Engineer: A small helical binder has to bury nonpolar surface against its partner without stranding polar groups away from water. Here the partner is a nucleoside diphosphate kinase regulator from Hymenobacteraceae, at a site of aliphatic side chains, aromatic rings and loop prolines.

The target sequence is: MNTIYLTEKDYQRLLTLVQAQRHVNGTSSVEALGKELKRAKVVAPEEIPVDVITMNSTVRLKELKSKAEMIVTIVYPKEVDLPSRKISVLAPIGTAVLGCRVGDKIDWPLPQGTATYRVEELIYQPEAAGDFHL

The starting 68-residue minibinder is: SEEEEERYFMELAEDHLRRILREHGRITEEDLDRLLAEAQLLFFEETARRLFEEFKRAVERLRRERRR

Analyst: All structures and binding changes here come from computation, not from laboratory measurement. The starting design has no reliable predicted placement on the target. It serves as the running best until a variant outranks it.

Engineer: Trial 1 makes the binder replacements Y8I, Q40M, F44M and E45I. How does it rank against the running best?

Analyst: Below it in predicted binding. Two aromatic and two polar side chains become nonaromatic and hydrophobic, but the binder still finds no dependable position, so contacts cannot explain the decline. The start stays.

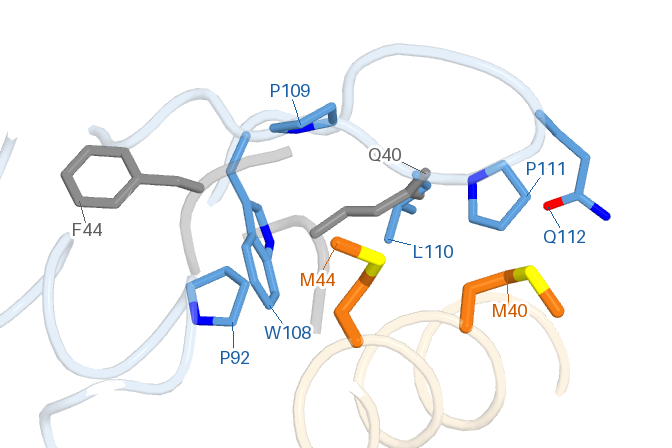
Binder replacements F44M and Q40M near target P92, W108 and L110, with the old binder laid onto the new pose, old side chains gray, new ones orange and target residues blue. Throughout, dashed lines are the polar contacts of just the one model drawn; some don't hold up in repeat predictions, and the text doesn't count them.

Engineer: Is L36Y, in trial 2, an improvement?

Analyst: No, it is predicted to be on par. The tyrosine, on binder helix 2, rests against target P111. Aromatic faces generally suit proline rings, but this contact brings no clear gain here, and the replacement is not kept.

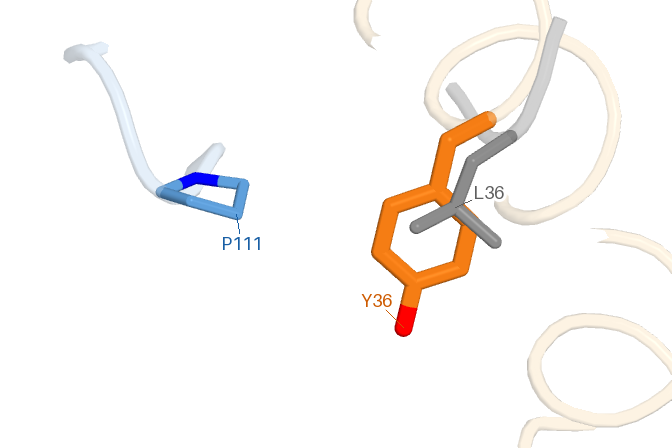
Binder replacement L36Y beside target P111.

Engineer: Sort trial 3, E45N with E46T, as stronger, weaker or unchanged.

Analyst: Unchanged, by prediction. Binder helix 3 loses two negative charges, yet its placement remains uncertain. Neither replacement carries forward.

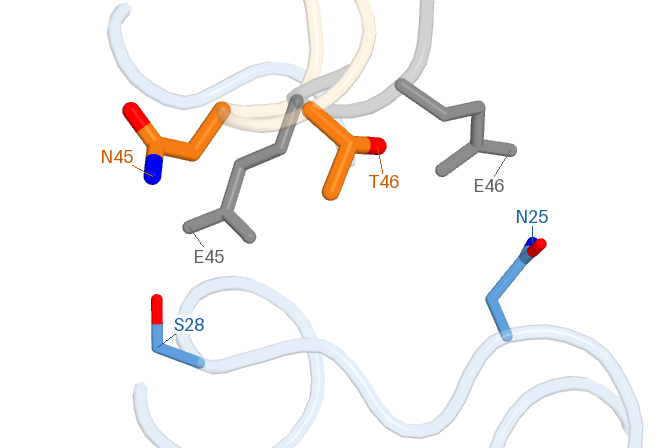
Binder replacements E45N and E46T with target N25 and S28.

Engineer: Does F9V, in trial 4, bind more tightly or more loosely?

Analyst: Neither; it is expected to bind about as well. Shrinking this ring on binder helix 1 to a small branched group leaves no trustworthy interface to interpret. The phenylalanine stays.

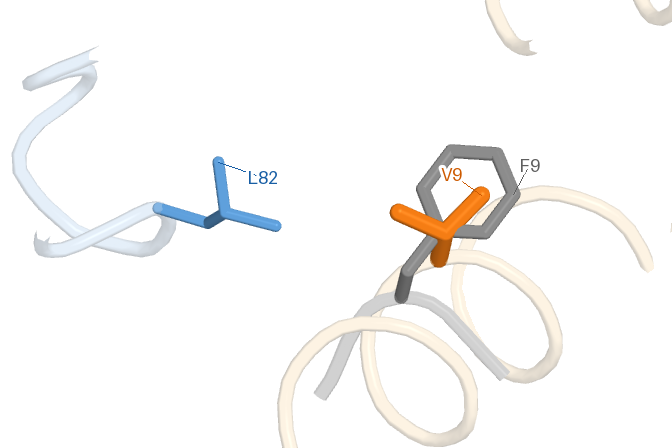
Binder replacement F9V near target L82.

Engineer: Where does trial 5 rank, with E5D, Y8F, A37E and F44W?

Analyst: Below the running best in the predictions, so it is dropped. Binder helix 1 gets a shorter acid and loses a hydroxyl, helix 2 gains a charge, and the following loop gains a larger ring. Without a settled complex, the cause is unclear.

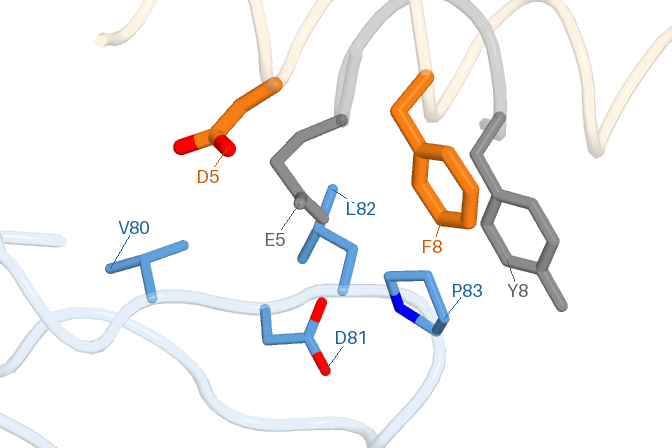
Binder replacements E5D and Y8F with target V80, D81, L82 and P83.

Engineer: Trial 6 combines E11D, R49E, A58V and E60R. Is that an improvement?

Analyst: No, computed binding is about the same. None of the new residues, on binder helices 1 and 3, touches the target consistently, which may be why they matter little. They are not kept.

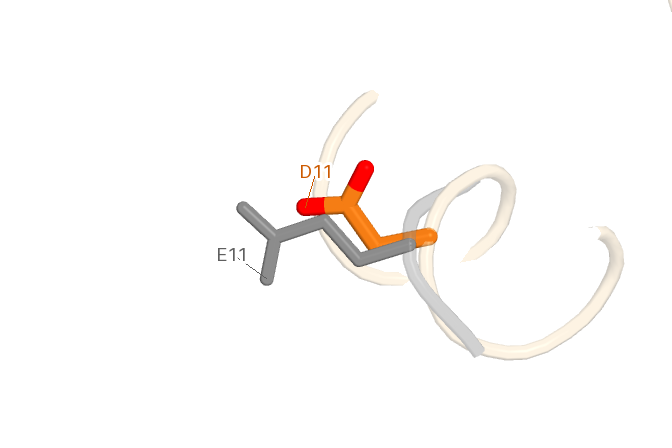
Binder replacement E11D, with no target residue close enough to draw.

Engineer: Which bin takes trial 7, with E5I, Y8L, F9I and F43W: stronger, weaker or no change?

Analyst: Weaker, as modelled. Binder helix 1 becomes more aliphatic and helix 2 gains a tryptophan, but no reliable arrangement emerges to explain the loss. The start remains the running best.

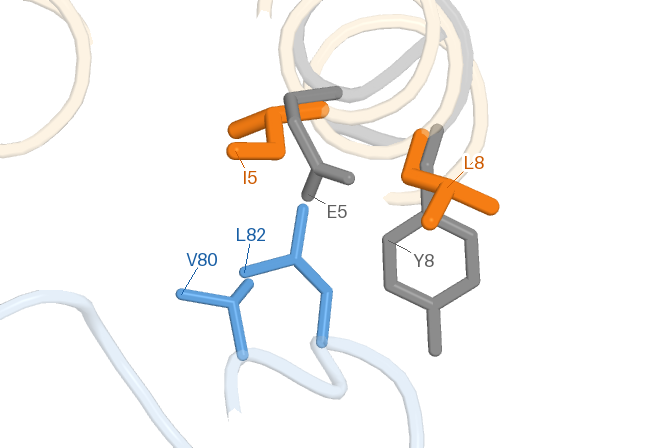
Binder replacements E5I and Y8L near target V80 and L82, with the old binder laid onto the new pose.

Engineer: Trial 8 pairs L41M with L42I. Tighter or looser?

Analyst: Tighter, by prediction, and the previously unplaced binder now has a defined position. On its helix 2, M41 nestles among target M70, I93, W108 and Y117, and its backbone hydrogen bonds to the backbone of target I93. Binder I42 lies against target L82 and I87.

Both positions were already hydrophobic, so shape is the likely difference. Unbranched, flexible methionine may fit this pocket better than forked leucine, while isoleucine may suit the neighboring aliphatic patch. This trial cannot separate their effects, and both carry forward.

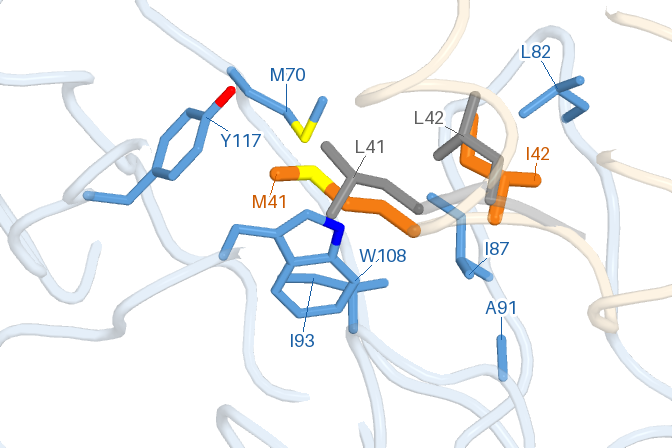
Binder replacements L41M and L42I among target M70, L82, I87, I93, W108 and Y117.

Engineer: How does Q40S, in trial 9, rank against the running best?

Analyst: Above it in predicted binding. The glutamine on binder helix 2 only grazes target P92, W108, P109 and L110, whereas serine hydrogen bonds to target W108. A short hydroxyl side chain plausibly satisfies a polar group beside the pocket with less flexibility to give up. Binder F9 loses its packing against target L82, but the net result is a gain, attributable to this single replacement. S40 is kept.

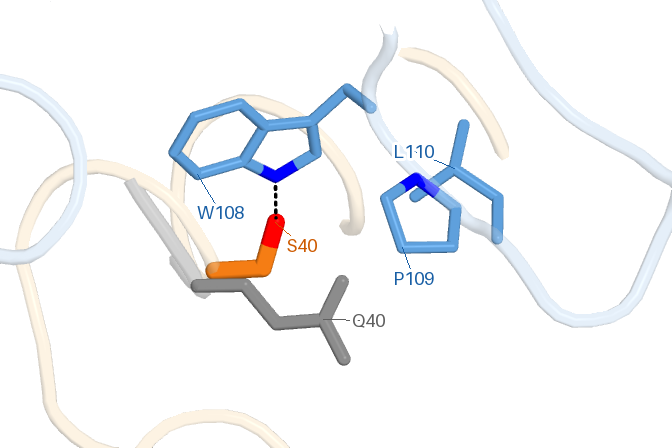
Binder replacement Q40S with target W108, P109 and L110.

Engineer: Is trial 10, E5A with M41Q, an improvement?

Analyst: No, it is a large predicted step backward. In the running best, binder E5 lies along target V80 and L82, and binder M41 fills the pocket. The variant has no dependable placement at all. Glutamine is about as long as methionine, but burying its amide among nonpolar groups is probably costly. Shortening binder residue 5 could also contribute. Both are discarded.

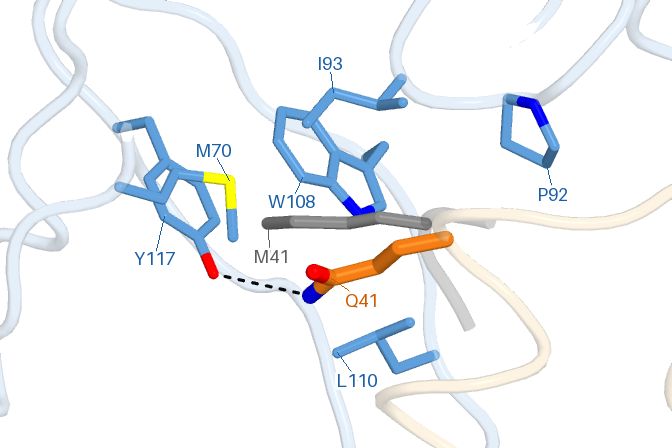
Binder replacement M41Q amid target M70, I93, W108 and Y117.

Engineer: Sort trial 11, F9P with L36F: stronger, weaker or no change?

Analyst: Much weaker, as computed. Beforehand, binder F9 just brushes target L82 and binder L36 leans on target P111; afterward, the binder's position becomes uncertain. Proline lacks the backbone hydrogen that a helix needs and may disrupt helix 1, so the loss cannot be pinned on the new phenylalanine. Neither is kept.

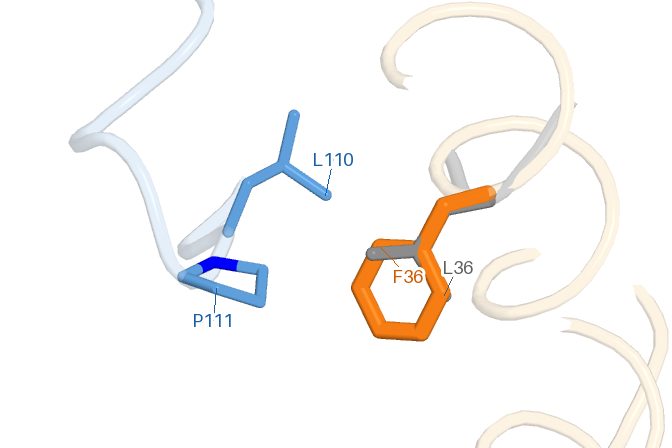
Binder replacement L36F beside target L110 and P111.

Engineer: Does trial 12, E5R with L36Y, bind more tightly or more loosely?

Analyst: Far more tightly in the predictions, and both carry forward. Binder R5 keeps the glutamate's contacts with target V80 and L82, presumably through its long hydrocarbon stem. Binder Y36 covers target L110 as well as P111, where leucine reaches only the proline. Binder F52 also gains contact with target P111, while binder D33 and A37 lose theirs with target Q112 and L110, respectively.

Broader aromatic coverage of that loop may help. However, L36Y alone makes no clear difference in trial 2, so either it needs an already anchored binder, or the arginine supplies much of the gain, or the two cooperate.

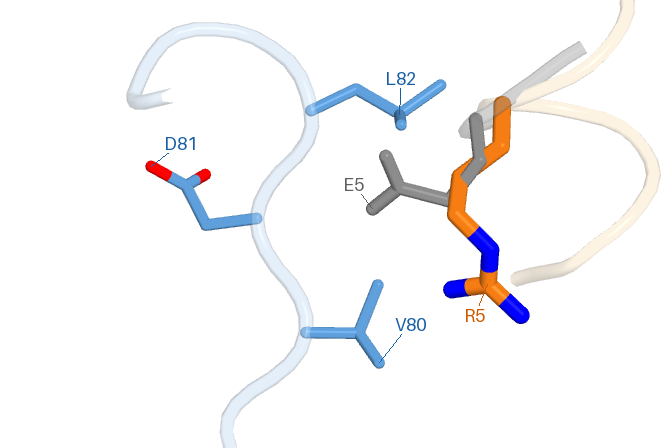
Binder replacement E5R with target V80, D81 and L82.

Engineer: How should trial 13 rank, with R5L, M41F, I42M and F43W?

Analyst: Below the running best, by prediction. Binder L5 still meets target V80 and L82. Binder F41 retains the pocket contacts and backbone hydrogen bond, and also reaches target L61 and V72. Binder M42 touches target L82 and I87, where I42 at this stage touches only L82. Binder residue 43 stays marginal.

Elsewhere, binder F9 and L12 gain target L82 and binder F44 gains target S29, but binder F52 loses target P111. The rigid ring in the pocket may shift the binder, though no replacement is isolated. Wider contact need not mean better fit, and all four are dropped.

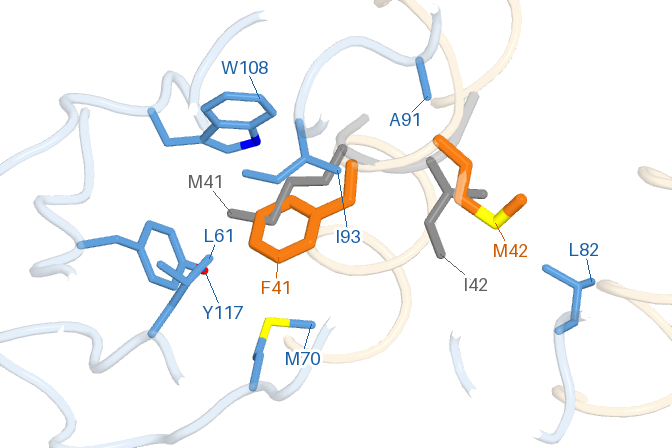
Binder replacements M41F and I42M among target L61, M70, L82, I93, W108 and Y117.

Engineer: Is trial 14, I42F with E45F, an improvement?

Analyst: No, modelled binding falls sharply. Binder F42 reaches beyond target L82 to V72 and I87. Binder F45 meets target P92, W108 and P109, where glutamate has no lasting contact. Binder F9 gains target L82, and binder F44 loses target P92. These contacts do not readily explain so large a loss, though a ring at position 42 may be too bulky. The running best stands.

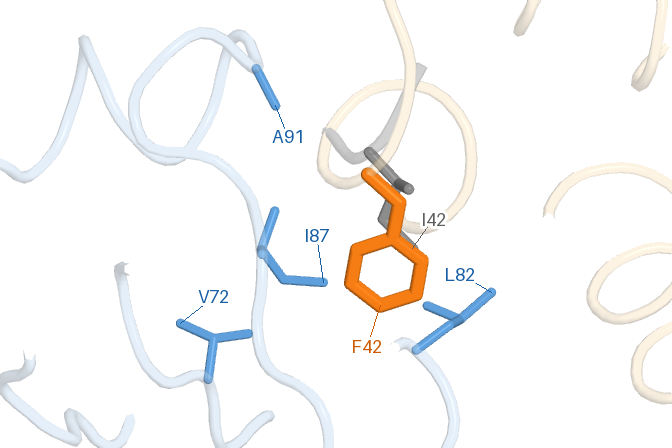
Binder replacement I42F with target V72, L82, I87 and A91.

Engineer: Sort trial 15, with F44G, E45F, F52Y and R66A: stronger, weaker or no change?

Analyst: Stronger, as predicted, and all four are kept. On binder helix 3, F45 replaces the unengaged glutamate and lies against target W108 and P109, ring surfaces that suit an aromatic partner. In the binder loop, G44 only skims target P92, on which the phenylalanine rested. Binder Y52 maintains contact with target P111, binder D33 picks up target L110, and binder residue 66 has no steady contact before or after.

E45F also appears in trial 14, so its context seems to matter. Glycine may give the neighboring ring room to settle, or retaining binder I42 may be the difference. No single replacement earns the credit.

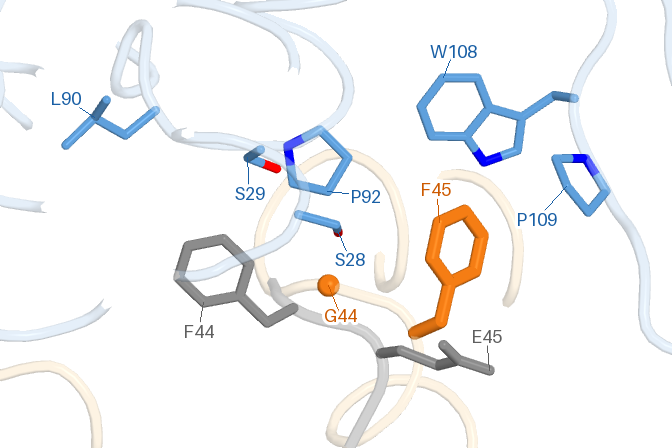
Binder replacements F44G and E45F near target P92, W108 and P109.

Engineer: Does trial 16, M41L with Y52F, bind more tightly or more loosely?

Analyst: More loosely, according to the predictions. Binder L41 keeps methionine's pocket partners and backbone hydrogen bond, so any penalty there would lie in finer details of fit. Binder F52 no longer holds target P111 and binder D33 loses target L110, although binder I42 gains target M70. Phenylalanine at position 52 does reach that proline in trial 12, so the missing hydroxyl is not a sufficient explanation. Neither replacement is kept.

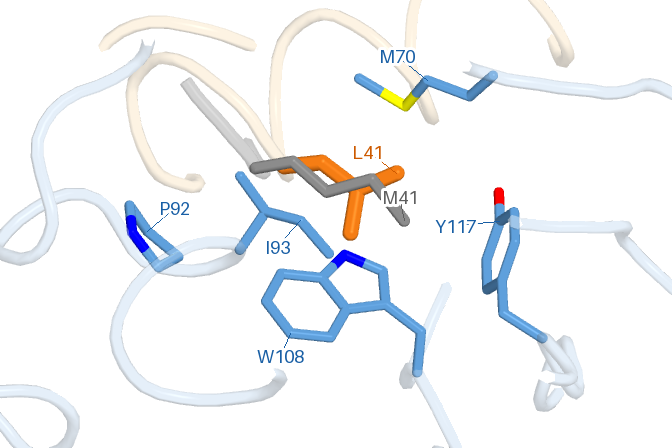
Binder replacement M41L amid target M70, P92, I93, W108 and Y117.

Engineer: Which design is best overall?

Analyst: The one from trial 15, which has a confidently modelled interface and far better predicted binding than the start. It carries E5R, L36Y, Q40S, L41M, L42I, F44G, E45F, F52Y and R66A.

Its sequence is: SEEERERYFMELAEDHLRRILREHGRITEEDLDRLYAEASMIFGFETARRLYEEFKRAVERLRREARR

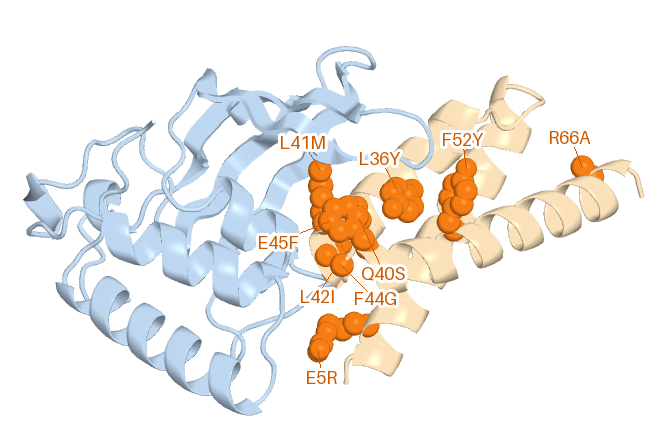
The whole final complex, with the target pale blue, the binder pale orange and side chains that differ from the start as orange spheres.

Engineer: What does this target want from a binder?

Analyst: The predictions favor an interface centered on binder helix 2. Position 41 suits a flexible methionine among target M70, I93, W108 and Y117, with a backbone hydrogen bond to I93. Position 42 suits a compact isoleucine against target L82 and I87. Position 40 suits a serine that hydrogen bonds to target W108, the only gain traced to a single replacement.

Around that center, the favored design sets aromatic rings against the target's proline-rich stretch: binder Y36 on target L110 and P111, binder F45 on target W108 and P109, and binder Y52 on target P111. Binder R5 and Y8 together cover target V80, L82 and P83. Binder E29 hydrogen bonds to target Q112, while binder D33 and E38 touch target L110 and M70, respectively.

The predictions disfavor variants with glutamine, phenylalanine or leucine at binder position 41, phenylalanine at 42, or proline within helix 1, although each warning comes from combined replacements. They favor side chains shaped to each patch over simply adding hydrophobic bulk.